# A helical minibinder against a putative pre-16S rRNA nuclease

The binder covered a two-part surface on a bacterial putative pre-16S rRNA nuclease: a helical face with exposed hydrophobic side chains, and a neighbouring stretch of strands and loops. Of its three helices, helix 1 lay along the helical face, helix 2 met the strands, and helix 3 touched the rim.

Target sequence: MPIKVIKTGTEDKRQGCPKKGRIMGLDMGSKTIGVAISNDAQSIATPLITIKRSKFDSDMLSLCEVVWDFGIKSYLFGFPINMDGSHGPRCDATRSFADQMIQYSKAHDDVFGKDPWIGLWDERLSTQAVDTFVDSRVDMPKMARKGAKESGLTDKLAAQFILQGFLDSINA

Starting binder, 66 residues: DDEFLSEEEMELIANILSVIEYYAIRGRRLTDSEISEYVRMKKEQLGAFSEDEIRRWFLRLLREFQ

This is the structural model for those sequences.
Amino acid sequence: MPIKVIKTGTEDKRQGCPKKGRIMGLDMGSKTIGVAISNDAQSIATPLITIKRSKFDSDMLSLCEVVWDFGIKSYLFGFPINMDGSHGPRCDATRSFADQMIQYSKAHDDVFGKDPWIGLWDERLSTQAVDTFVDSRVDMPKMARKGAKESGLTDKLAAQFILQGFLDSINA
Amino acid sequence: DDEFLSEEEMELIANILSVIEYYAIRGRRLTDSEISEYVRMKKEQLGAFSEDEIRRWFLRLLREFQ
């Protein structure tokens, strides 16, 4: 059964996400994975790292370090639905990765926990906001903006915006 | 203020501005509790800075952003 896309406006905004514990937000790109994490109370998200993608097993090894260090049991993928509501190749790739992650976690439950929660979050508003922020930030110190672009900060900022959008929804 | 920032400082500043900008775009105020949670999280992630240093950067940038 495929992982469901989280819909806003339902009574169960969490869709089974545990009420405590850090949540990892993931922005799946073709060459990178942007990673953000929440606090235990699930009130604030912060950008963490950008992983340079390779093969799935290598990507998972990089994620395992974060998962172990922070005790992550819940994972939120940005789900890049087209503005018309259709699911394009990016949605297919994201769902494919999430499905593979489920299978991987069954073989590595000492790291990922017995029954990790995985959700897909509609990116349509979050991704646009991050692009606008990076490209049009006028008050940001020039050196910090340059460093942000050179460090792959855009990808982990996108992950933070995705995760914070979910956190705001469940705490509303 | 024409200062040379370390690579670590540039990343911290960009991270802080990202959080501040998110709240500004959404029209949502950052609370003192949220700032404290962010500072604690960044201290855990960035060993180069104390909580006091991260908090000072956060408050400075929050003031300048407004």
């Amino acid at each position: 059964m495929p992982i469901k896309v989280i819909k806003t406006g339902t009574e169960d905004k969490r869709q089974g996400c545990p009420k405590k514990g850090r949540i990892m937000g993931l922005d799946m790109g073709s060459k990178t994975i942007g990673v953000a994490i929440s606090n235990d109370a699930q009130s604030i998200a912060t950008p963490l790292i950008t992983i340079k993608r390779s093969k799935f097993d290598s990507d998972m090894l990089s994620l395992c370090e974060v998962v172990w260090d922070f005790g992550i049991k819940s994972y939120l993928f940005g789900f890049p639905i087209n503005m018309d509501g259709s699911h394009g190749p990016r949605c297919d790739a994201t769902r494919s990765f999430a499905d593979q992650m489920i299978q991987y976690s069954k073989a590595h439950d000492d790291v990922f926990g017995k029954d990790p929660w995985i959700g897909l979050w509609d990116e349509r508003l979050s991704t646009q906001a991050v692009d606008t922020f990076v490209d049009s930030r006028v008050d940001m110190p020039k050196m910090a903006r340059k460093g942000a672009k050179e460090s792959g900060l855009t990808d982990k900022l996108a992950a933070q915006f995705i995760l914070q959008g979910f956190l705001d929804s469940i705490n509303a | 203020d024409d200062e040379f920032l370390s690579e670590e400082e540039m990343e911290l500043i960009a991270n802080i501005l990202s959080v501040i900008e998110y709240y500004a775009i959404r029209g949502r105020r950052l609370t003192d509790s949220e700032i404290s949670e962010y500072v604690r999280m960044k201290k855990e992630q960035l060993g180069a800075f104390s909580e006091d240093e991260i908090r000072r950067w956060f408050l400075r940038l929050l003031r300048e952003f407004q």

All structures and binding changes described here were computed, and none was measured in the lab. Each mutant was compared with the parent sequence, meaning the best design up to that point. Substitutions always refer to the binder.

## The flanks of helices 1 and 2

In the computational screen, M10→R + R26→K + E37→M was predicted to weaken binding. In helix 1, M10 had grazed target G147, and R26 target L125 and S126; in helix 2, E37 had hydrogen-bonded to target N39. Methionine is poorly suited to that bond, but the mutant gave no reliable pose, so the cause remained open.

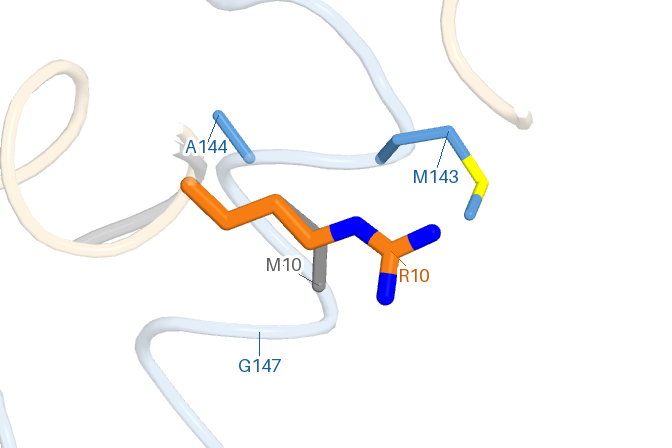
M10→R laid onto the parent's pose near target M143, A144 and G147, with the old side chain gray, the new one orange and the target's residues blue. Here and below, any dashes link polar atoms that lie close in one sampled model; some don't hold up in repeat predictions, and the text doesn't count them.

The E21→I + E44→Y mutant was modelled as binding more strongly and became the parent sequence. In helix 1, isoleucine packed against target F133 as glutamate had, plausibly a better partner for an aromatic ring. In helix 2, tyrosine gave up the salt bridge to target R22, while binder Y38 and M41 gained packing on target I44. Neither substitution was tested alone.

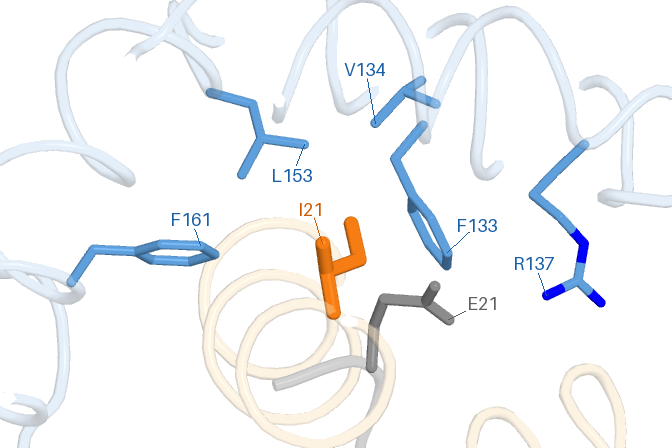
E21→I among target F133, V134, R137, L153 and F161.

Taken on its own, G47→R appeared to favor binding in the model and was kept. Neither residue at this loop position held a steady target contact. Binder L17 gained target L153, and Y44 replaced Q45 against target F70. The benefit may have been indirect, perhaps from a less flexible loop.

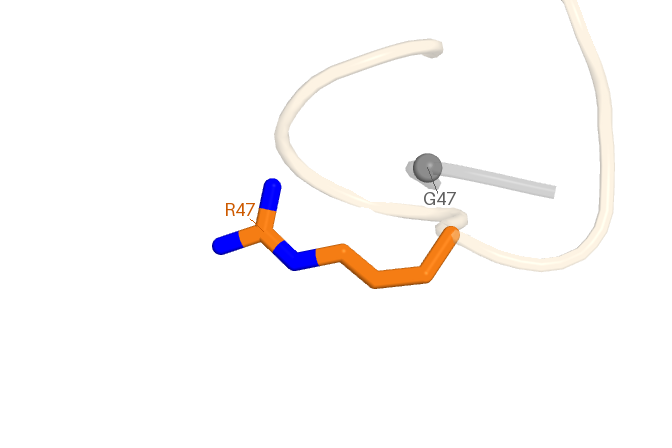
G47→R, with no target residue close enough to be drawn.

## The inner face of helix 1 and its surroundings

The predicted effect of L17→R on binding was strongly detrimental. Leucine in helix 1 had rested on target A144 and L153, and with arginine the complex could not be modelled confidently. This nonpolar patch probably could not accommodate a long, charged side chain.

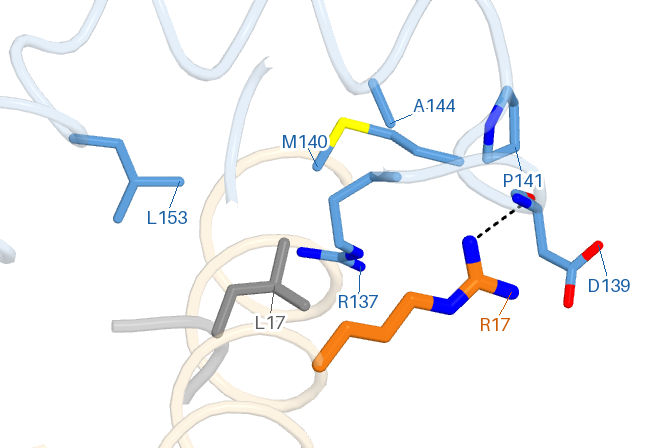
L17→R near target R137, M140, A144 and L153.

Adding N15→Y to helix 1 was expected to make binding weaker. Tyrosine still lay against target P47, but binder E11 lost its salt bridge to target K156, A14 its packing on that lysine, and M10 its backbone hydrogen bond to target S151. The bulky ring may have displaced this end of the helix.

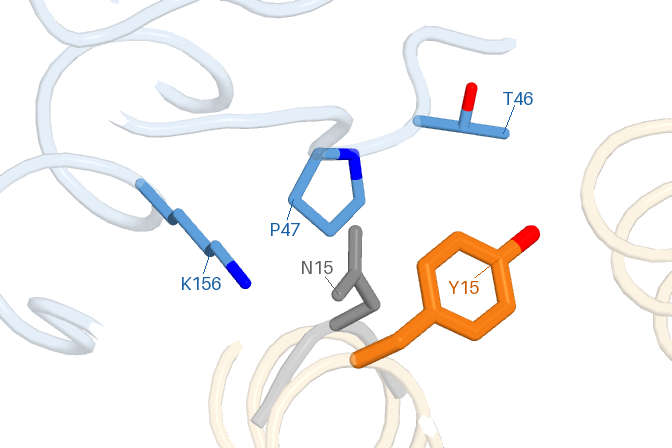
N15→Y beside target T46, P47 and K156.

E34→Q + F65→L was predicted to leave binding about unchanged and was not kept. In helix 2, glutamine only brushed target I44, much like glutamate. In helix 3, leucine retained the packing on target M140 and exchanged packing on R137 for a backbone hydrogen bond, suggesting that the aromatic ring was dispensable.

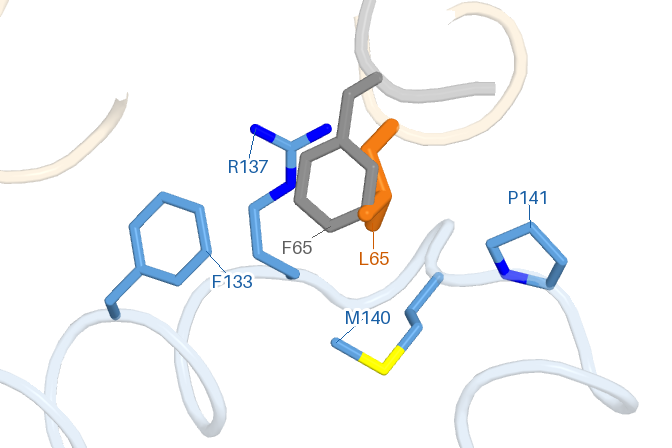
F65→L near target F133, R137, M140 and P141.

For Y22→D + E37→R + L61→K, computed binding was far weaker than the parent's, with no credible pose. Y22 in helix 1 had packed on target F161, Q164 and D168 and hydrogen-bonded to D168; aspartate would remove the ring and bring like charges together. That is a plausible cause, but E37's bond to target N39 was also at stake, as was L61's slight touch on target A144 from helix 3.

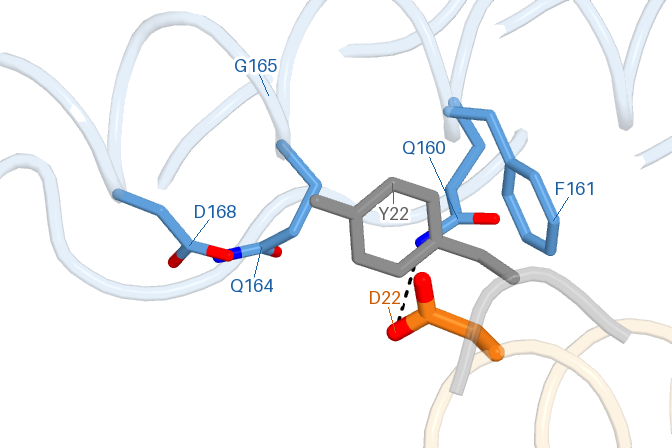
Y22→D facing target Q160, F161, Q164 and D168.

By itself, S18→V appeared to improve modelled binding and was carried forward. Serine, midway along helix 1, had contacted target P47, K156 and L157. Valine retained these and added L153 and Q160, although binder L17 lost L153. A small, branched hydrophobic group seemed to fill this largely nonpolar pocket better than a hydroxyl.

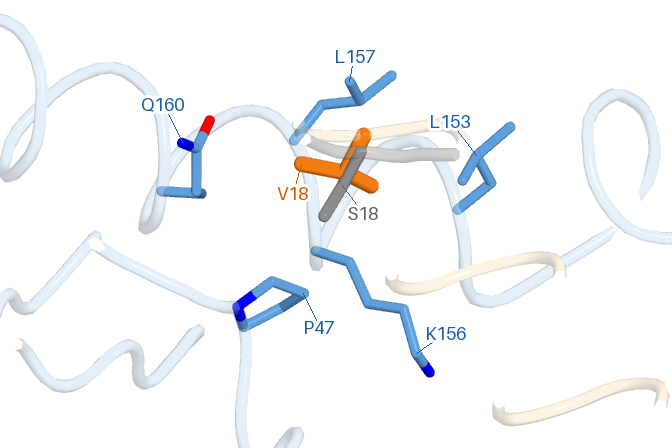
S18→V among target P47, L153, K156, L157 and Q160.

## The central contacts of helices 1 and 2

The computed effect of V18→T + M41→F was severely unfavorable, and no dependable pose emerged. Threonine returned a hydroxyl to valine's pocket. Phenylalanine put a rigid ring in helix 2 where flexible methionine had fitted against target S38, N39, I44, A45 and T46. Either could have been responsible.

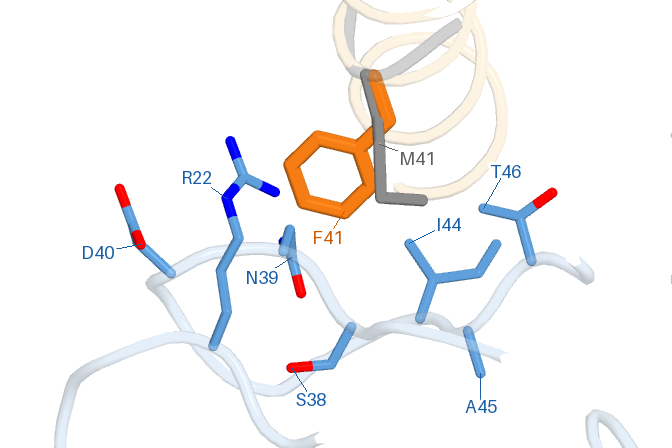
M41→F laid onto the parent's pose near target S38, N39, I44, A45 and T46.

Introducing E34→I was expected to make binding much weaker. Glutamate had only skimmed target I44, and isoleucine found no steady partner. Binder Y38 lost a hydrogen bond to target T46, while E37 gained packing on I44 and R60 on target M143. These shifts did not explain so large a drop.

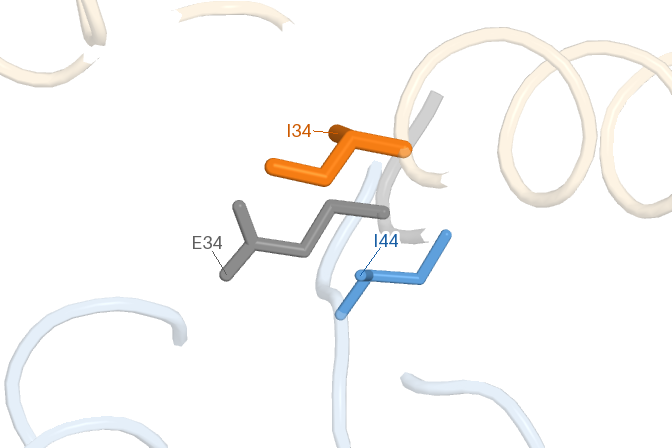
E34→I near target I44.

V18→F + I25→M + R26→G was predicted to weaken binding sharply and left the pose uncertain. All lay in helix 1. Phenylalanine may have overfilled valine's pocket, methionine replaced a branched residue seated on target V130 and F161, and glycine, replacing an arginine that grazed target L125, could have destabilized the helix.

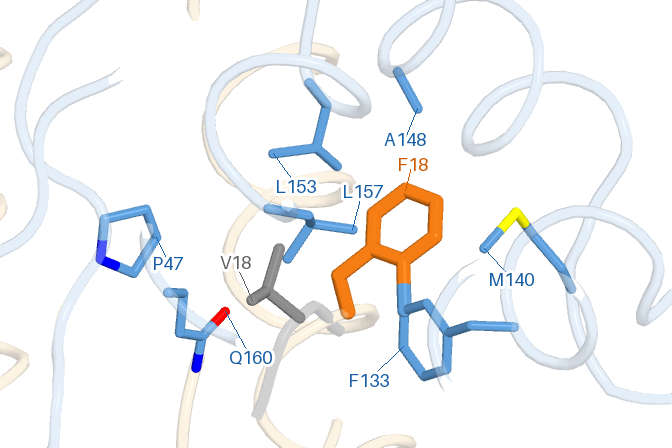
V18→F among target P47, F133, L153, L157 and Q160.

Predicted binding of A14→E + N15→L + Y44→E was stronger, making this the parent sequence. In helix 1, E14 turned alanine's packing on target K156 into a salt bridge and also lay on L153, while L15 extended asparagine's P47 contact to L48 and K156. E44 traded target F70 for the original salt bridge to R22. Binder R26 now paired with target D168, which Y22 released. Charge pairing and added nonpolar contact may both have helped.

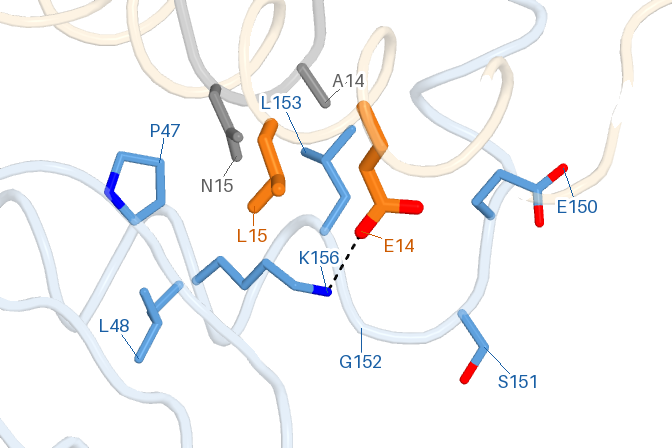
A14→E + N15→L near target P47, L48, L153 and K156.

Together, E14→A + E64→D appeared strongly to disfavor binding in the model. Alanine lost the K156 salt bridge and L153 contact, touching target E150 instead. In helix 3, the shorter aspartate kept target P141 but lost glutamate's packing and backbone hydrogen bond at M143. Both glutamates seemed to supply useful reach, though their contributions could not be separated.

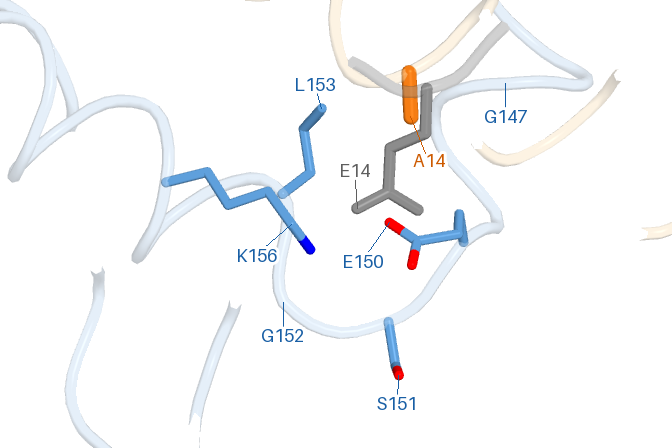
E14→A near target E150, L153 and K156.

The modelled effect of Y38→R + M41→R was highly detrimental, with no trustworthy pose. Y38 had packed on target I44 and T46 and hydrogen-bonded to Q160 and the A45 backbone; M41 had covered I37, S38, N39, I44 and T46. Burying positive charges on this face of helix 2 was probably costly.

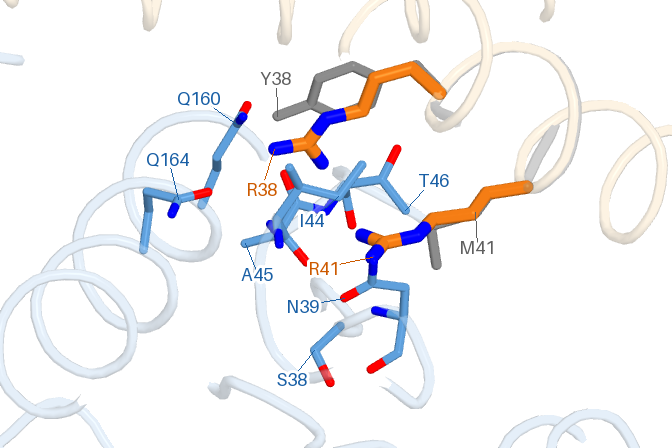
Y38→R + M41→R laid onto the parent's pose near target S38, N39, I44, T46 and Q160.

## Side-chain shape along both helices

Adding I13→V was expected to make little difference to binding, and the parent stayed. Isoleucine had scarcely reached target M143, whereas valine packed on it. This edge of helix 1 seemed to accept either branched residue.

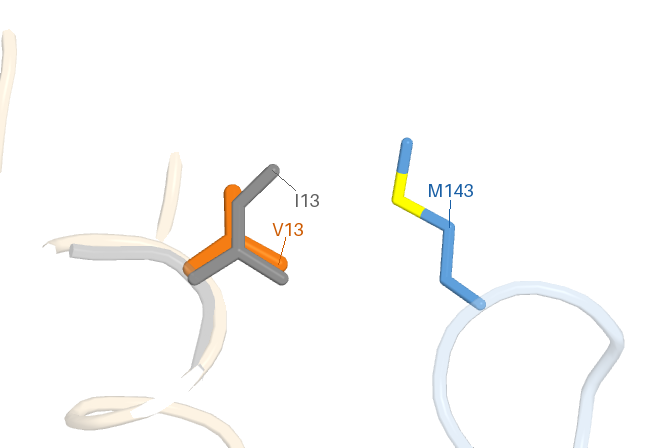
I13→V beside target M143.

L15→M was predicted to weaken binding. Methionine kept target P47 but lost L48 and K156. Binder V19 also left P47, R26 lost its salt bridge, and Q45 lost a hydrogen bond to the target L48 backbone, despite some gains elsewhere. Leucine's compact branching probably fitted better than a flexible chain.

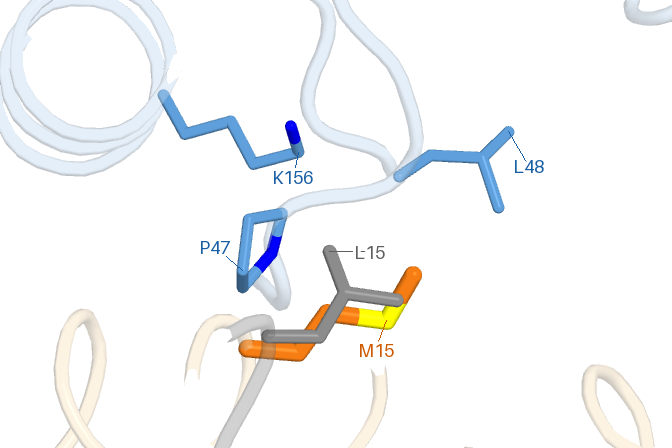
L15→M near target P47, L48 and K156.

Computed binding of E34→Q + Y38→L was on par with the parent's, and it was not adopted. Glutamine gained packing on target I44, where glutamate had no steady contact. Leucine preserved tyrosine's packing on I44 and T46 without its hydrogen bonds. Nonpolar coverage may matter most at position 38, although Q34 could have compensated.

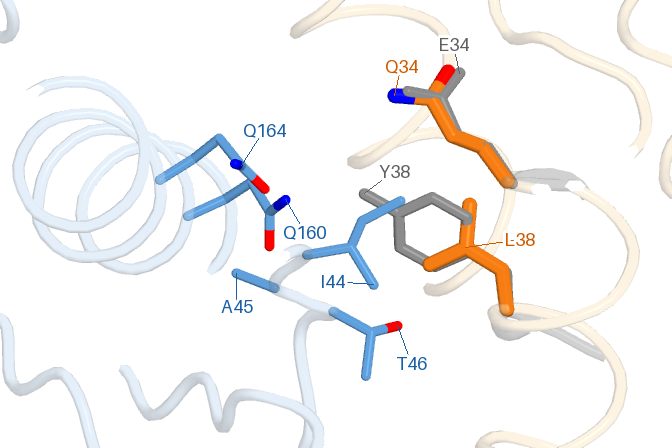
E34→Q + Y38→L near target I44, A45, T46 and Q160.

As a pair, V18→Y + Y22→F appeared to disfavor predicted binding heavily. F22 preserved the packing on target Q160, F161 and Q164. Y18 hydrogen-bonded to target S151 but lost L157, while binder L15 lost L48 and K156, and V19 lost P47. This suggested that the ring at position 18 had pushed helix 1 out of place.

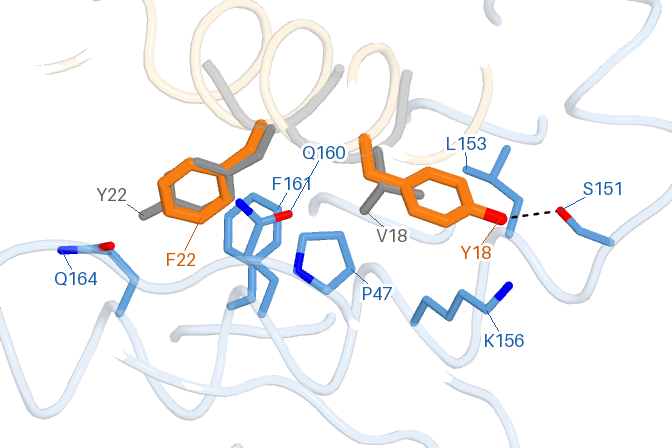
V18→Y + Y22→F near target P47, S151, L153, Q160 and F161.

The predicted effect of L17→I + E34→I was favorable, and both were kept. I17 rested on target A144 as leucine had, I34 gained packing on target I44, and binder R28 formed a salt bridge with target D168. E34→I alone had fared badly in an earlier parent, where it missed I44, so its value apparently depended on the surrounding sequence.

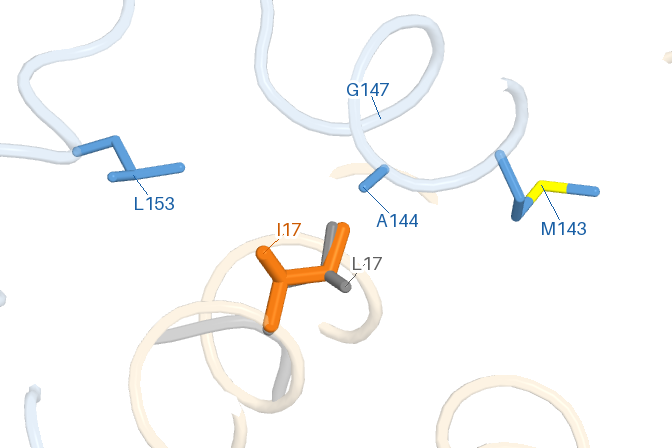
L17→I near target M143, A144, G147 and L153.

## The assembled interface

This last mutant was the best overall, with a confidently modelled interface and far stronger predicted binding than the starting design. It carried A14→E + N15→L + L17→I + S18→V + E21→I + E34→I + G47→R.

Final binder: DDEFLSEEEMELIELIIVVIIYYAIRGRRLTDSIISEYVRMKKEQLRAFSEDEIRRWFLRLLREFQ

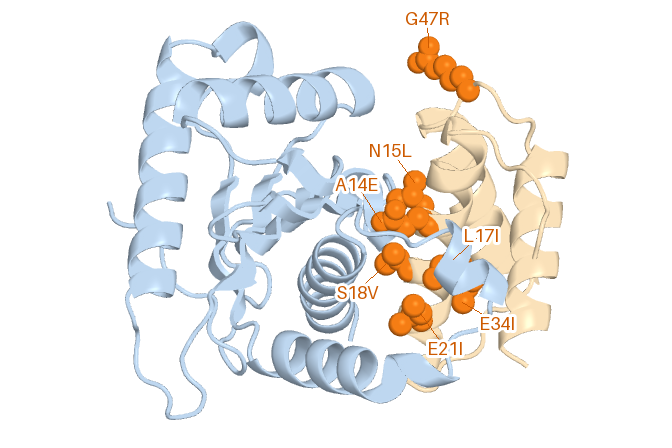
The final complex, with the target pale blue, the binder pale orange and side chains that differ from the start as orange spheres.

The predictions favored a hydrophobic face on helix 1: leucine at 15 against target P47 and L48, an aliphatic residue at 17 on A144, and valine at 18 between P47, L153 and L157. Isoleucines at 21 and 25 and an aromatic ring at 22 covered target F133 and F161. On helix 2, the models favored methionine at 41 and tyrosine or leucine at 38 along the strands, with I34 useful only in context.

Around this core, the preferred design paired binder E14 with target K156, E44 with R22, and R26 and R28 with D168, while E64 reached the M143 backbone. The predictions argued against charge at 17, aromatic bulk at 15 and, from combined substitutions only, rings at 18 or 41, charge at 22, 38 or 41, and shorter side chains at 14 and 64.